A phenylalanine on a β-strand, with threonines, a leucine, a methionine and arginines around it: that was the landmark of our site on the stress response protein SCP2 from Nocardia. Every structure and binding outcome here was computed, and none was measured.

Our target: MSDASTEVLLDDFENKGRWELGGDGASKTHLTTFAEGAPGKRPGVYADGAAGADHRALVLLIRSATEDLEVDLVAKPGRGFAVPGKLGALNLWVRSPHASIEISADLGEEARDLLLGTVSADGEWQRVQGRPGDPIAEAALLGLQIRLTEVIKREGEVMILLDDLTAHIEP

Our starting minibinder, 67 residues long: MKRRVYIKSENAKESLIRELKHHGFVPRRLSKNTYVIEYDEDEDPFFLLELKFIVAHYPGAEIIRIE

That phenylalanine was the target's F34, and the binder approached it with two helices. The first presented E19, H22 and H23, while the second laid F46, L49, E50, F53 and H57 across the target's strands. We'll compare each variant with the parent sequence, meaning the best design up to that point.

## Variant 1: H22Y, H23N, H57L

The H22Y, H23N and H57L variant showed poorer predicted binding. Y22 and L57 kept their predecessors' partners, but N23, though still hydrogen-bonded to target T32, lost its packing there and its bond to the T33 backbone. That may have hurt, although no mutation was tested alone.

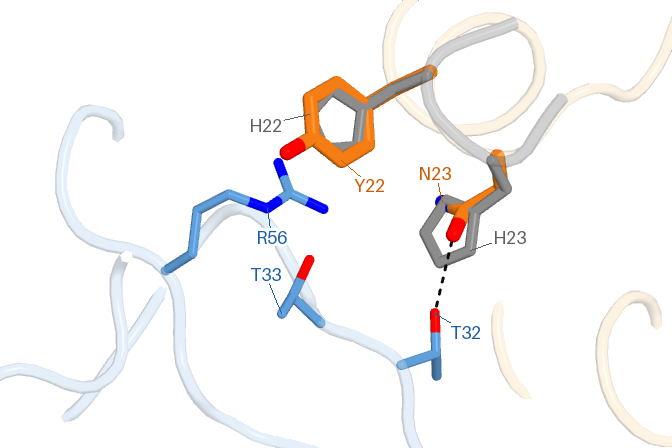
H23N and H22Y, with old side chains in gray, new ones in orange, and target T32, T33 and R56 in blue. Here and below, any dashes link polar atoms that lie close in one sampled model; the text follows the consensus of the predictions, so the two can differ.

## Variant 2: A12N, E50M, H57L

A12N, E50M and H57L versus the parent sequence: the predicted advantage went to the variant. Binder E50 had hydrogen-bonded to target H30 and T32; methionine gave that up and stayed against L61, perhaps sparing the cost of burying a charge. L57 rested on target F34, and loop position 12 made no lasting contact. We can't divide the credit, and all three were carried forward.

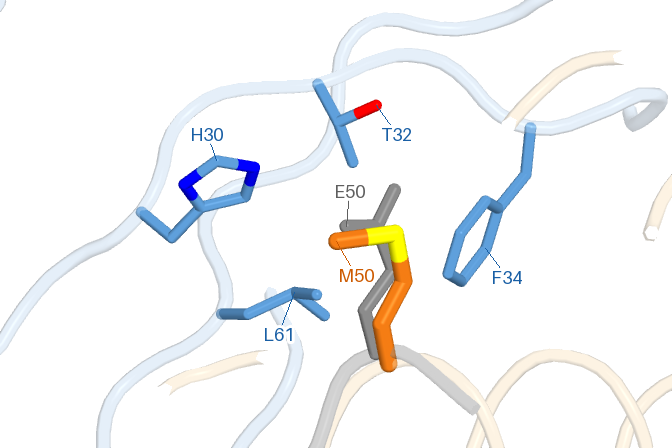
E50M beside target H30, T32, F34 and L61.

## Variant 3: A56Y

Next came A56Y, and the prediction was better. Alanine, on the second helix, had made no stable contact, whereas tyrosine reached target P97, H98 and M159. The ring probably helped by covering surface beyond a methyl group's reach. Y56 joined the parent sequence.

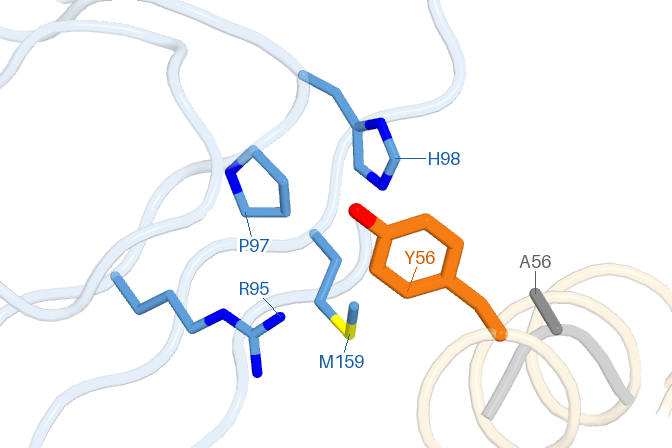
A56Y with target R95, P97, H98 and M159.

## Variant 4: F53M

F53M made predicted binding stronger. Both side chains lay against target F34, L61, H98, E157, V158 and M159, so the contacts don't tell us why. Perhaps flexible methionine fitted more comfortably than a rigid ring. This mutation was kept too.

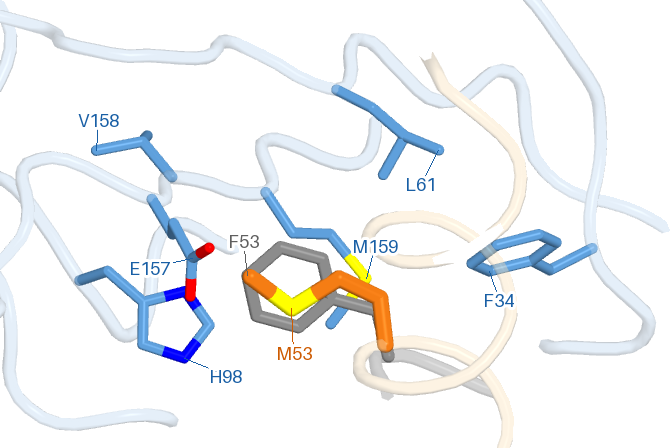
F53M among target F34, L61, H98, E157, V158 and M159.

## Variant 5: E19D

The E19D variant showed poorer computed binding. From the first helix, glutamate had touched target F34 and A35, hydrogen-bonded to the A35 backbone and formed a salt bridge with R56. Aspartate, equally charged but one carbon shorter, only grazed A35 and R56, suggesting that reach mattered.

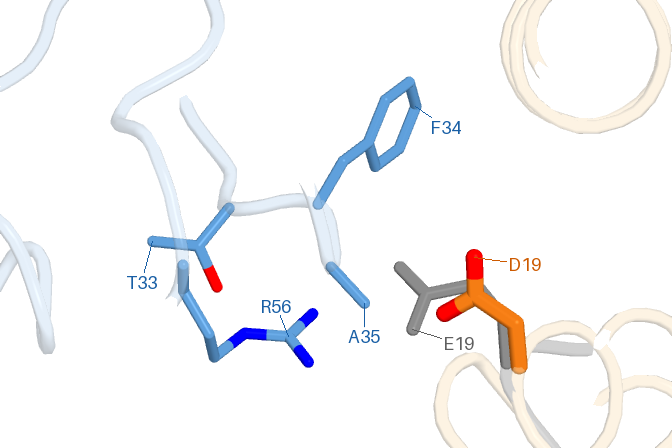
E19D near target T33, F34, A35 and R56.

## Variant 6: M53N

Between M53N and the parent sequence, the prediction favored the parent. Asparagine held on to target F34, L61 and M159 but lost H98, E157 and V158. A short, polar amide was probably a poor filling for this largely nonpolar space.

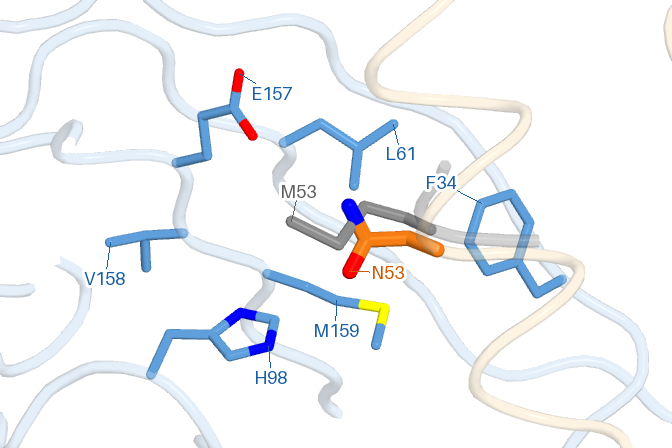
M53N among target F34, L61, H98, E157, V158 and M159.

## Variant 7: L57K

With L57K, the prediction came back far worse. Lysine kept target F34 and gained a hydrogen bond to the A35 backbone, but left M159, while binder Y56 slipped off target P97. The new bond apparently couldn't repay the lost hydrophobic packing.

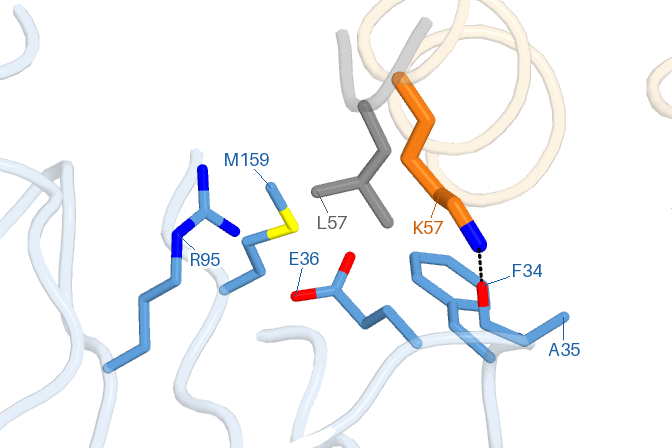
L57K with target F34, A35, E36, R95 and M159.

## Variant 8: E19D, H22F, M53N

Together, E19D, H22F and M53N made modelled binding much weaker. N53 again lost target H98, E157 and V158, although this time D19 kept the salt bridge to target R56, and F22 leaned on that arginine as histidine had. Two of these mutations had already hurt separately, so we can't judge H22F.

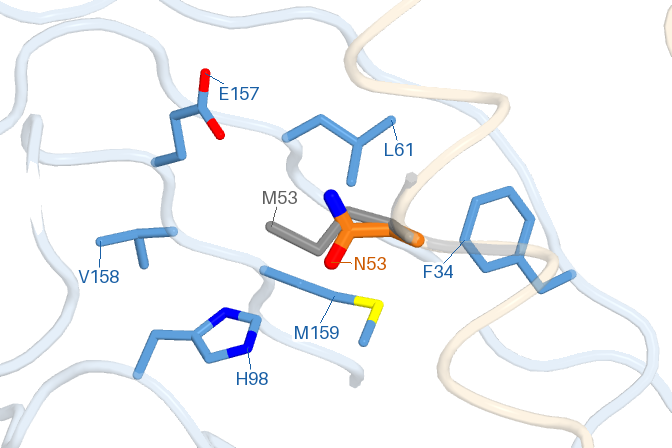
This variant's M53N with target F34, L61, H98, E157, V158 and M159.

## Variant 9: I54M

The I54M variant showed essentially unchanged predicted binding. Either side chain reached target F34 from the second helix, so one hydrophobic residue seemed as serviceable as the other. The parent sequence kept isoleucine.

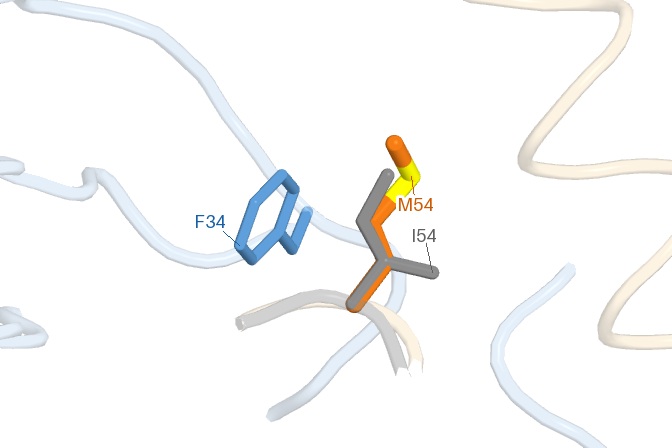
I54M beside target F34.

## Variant 10: M50E, M53F, L57R

M50E, M53F and L57R versus the parent sequence: a large predicted advantage to the parent. E50 recovered its hydrogen bonds to target H30 and T32, F53 kept methionine's partners, and R57 traded target M159 for an E36 salt bridge and a bond to the A35 backbone. Notice that the added polar bonds didn't save it. Charges beside nonpolar surface may have been costly, but the earlier gain at position 53 was also undone.

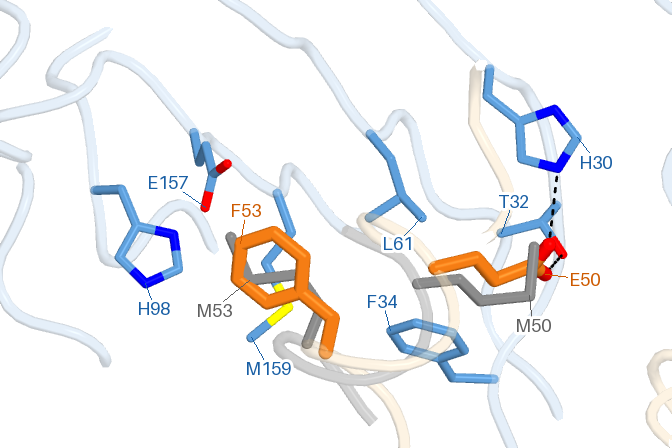
M53F and M50E with target H30, T32, F34, L61, H98, E157 and M159.

## Variant 11: L57Q

For L57Q, the computed verdict was worse. Glutamine retained target F34 and M159 and added hydrogen bonds to E36 and R95, yet binder E19 and M50 both came away from F34. As with lysine, the likely lesson was that this position preferred a nonpolar side chain.

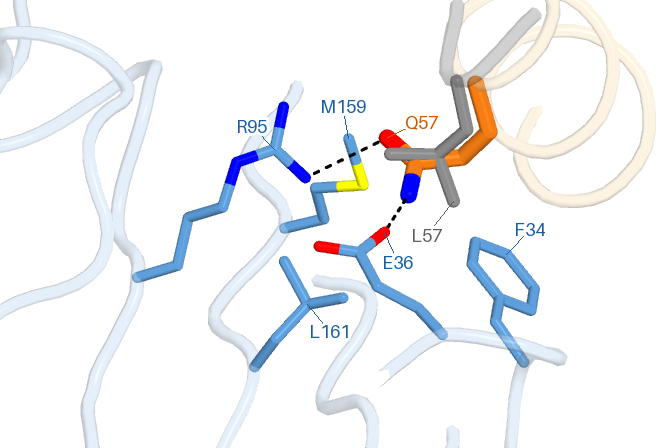
L57Q with target F34, E36, R95, M159 and L161.

## Variant 12: E19V, H23N, F46Q

E19V, H23N and F46Q made predicted binding far weaker. In the parent sequence, E19 had held target R56, H23 the T33 backbone, and F46 the stretch from K28 to H30, plus R63. The variant couldn't be placed reliably, so we can't describe new contacts or single out a cause.

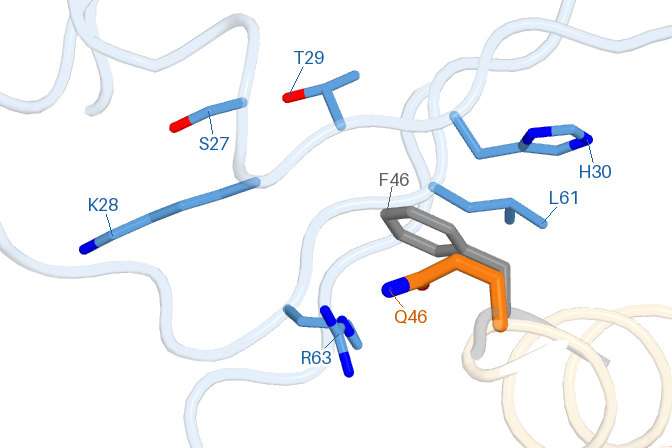
F46Q, with the variant laid onto the parent's pose, near target S27, K28, T29, H30, L61 and R63.

## Variant 13: E19L, M50L, K52Q

The E19L, M50L and K52Q variant showed much poorer predicted binding, and its position on the target was also uncertain. It removed the charges that had paired binder E19 with target R56 and binder K52 with target E157. That plausibly mattered, though a branched leucine at position 50 could have contributed.

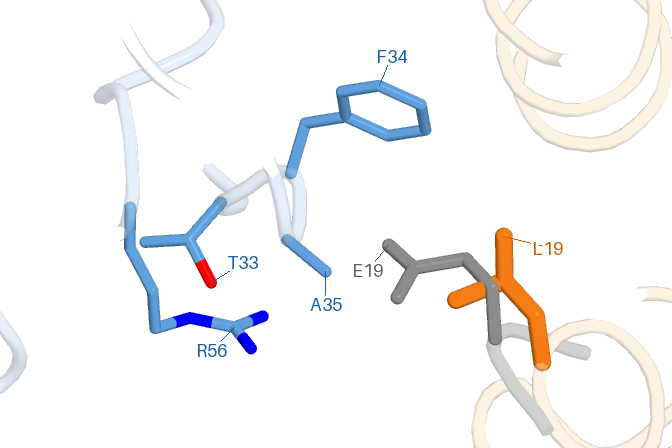
E19L with target T33, F34, A35 and R56.

## Variant 14: F46N

F46N against the parent sequence: the parent won the prediction by a wide margin. Early in the second helix, the ring had covered target K28, T29, H30 and R63. Asparagine hydrogen-bonded to H30 and R63 but packed only against H30. Even this polar patch seemed to prefer a broad ring, which can lie along the carbon chains of lysine and arginine.

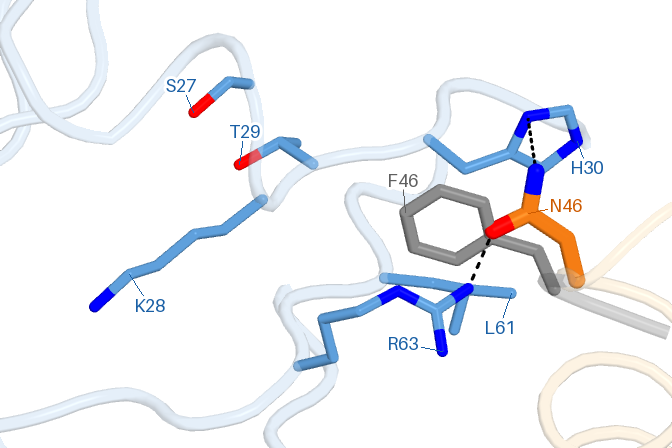
F46N with target S27, K28, T29, H30, L61 and R63.

## Variant 15: V5A

V5A came out about equivalent in the prediction. Neither valine nor alanine, on the binder's first strand, kept any contact with the target, which probably explains the indifference. Valine stayed.

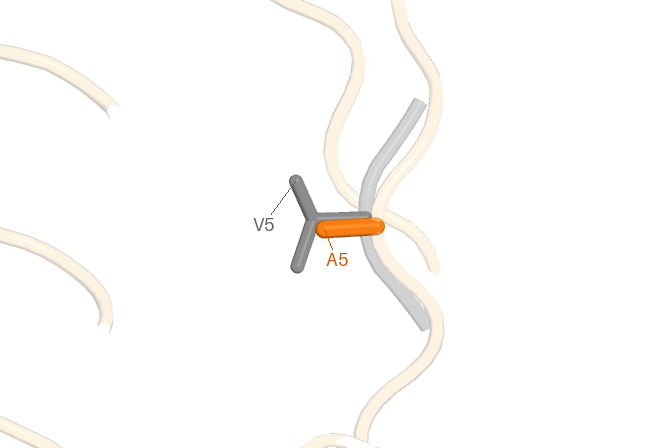
V5A, with no target residue close enough to draw.

## Variant 16: L51I

L51I made no real difference to expected binding. Although position 51 sat on the second helix, neither isomer steadily engaged the target, and the mutation wasn't kept.

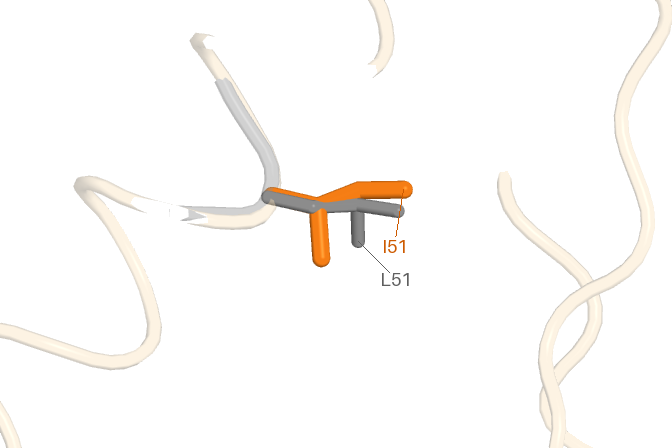
L51I, with no target residue near enough to show.

## Variant 17: E19M

The E19M variant showed far poorer predicted binding. Methionine touched target F34 and E36 but lost the R56 salt bridge and the A35 backbone bond, and binder H22 left R56 as well. Aspartate had offered charge without length, and methionine length without charge; the position apparently needed both.

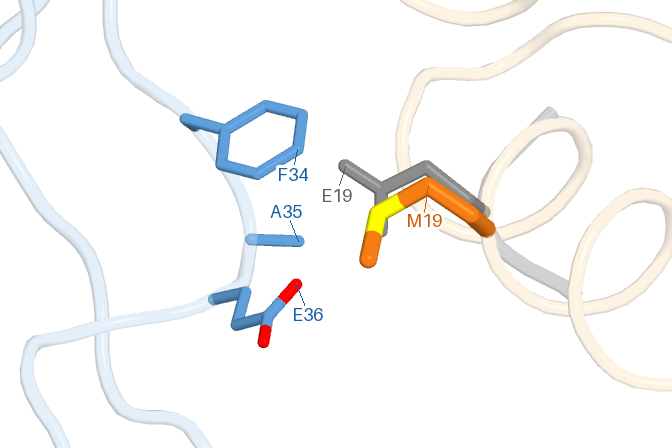
E19M, with the old binder laid onto the new pose, beside target F34, A35 and E36.

## What the target asked for

The best design was variant 4, carrying A12N, E50M, F53M, A56Y and H57L. It was predicted to bind far better than the start, with a confidently modelled interface.

Its sequence: MKRRVYIKSENNKESLIRELKHHGFVPRRLSKNTYVIEYDEDEDPFFLLMLKMIVYLYPGAEIIRIE

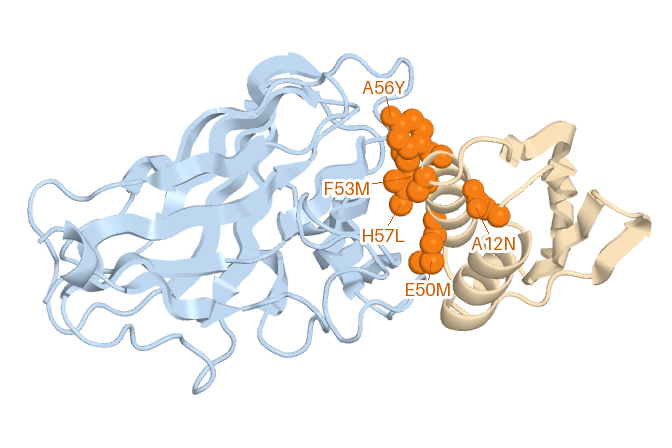
The whole final complex, with the target pale blue, the binder pale orange and side chains that differ from the start as orange spheres.

So what should you take home? The predictions favored a hydrophobic helix face over target F34, L61 and M159. On the binder, that meant methionine at 53, leucine at 57, and isoleucine or methionine at 54. Methionine at 50 fitted the pattern, though it was never tested alone. Aromatic rings flanked this face, with F46 over target K28 to H30 and R63, and Y56 against target P97 and M159.

At the rim, they favored glutamate at binder position 19, reaching both target R56 and the A35 backbone. Binder H22, H23 and K52 supplied further contacts, whose separate worth remained unknown.

The changes to avoid, by these predictions, were shortening or neutralizing E19 and putting amides or charges in place of the nonpolar residues at 46, 53 and 57, even where that brought new hydrogen bonds.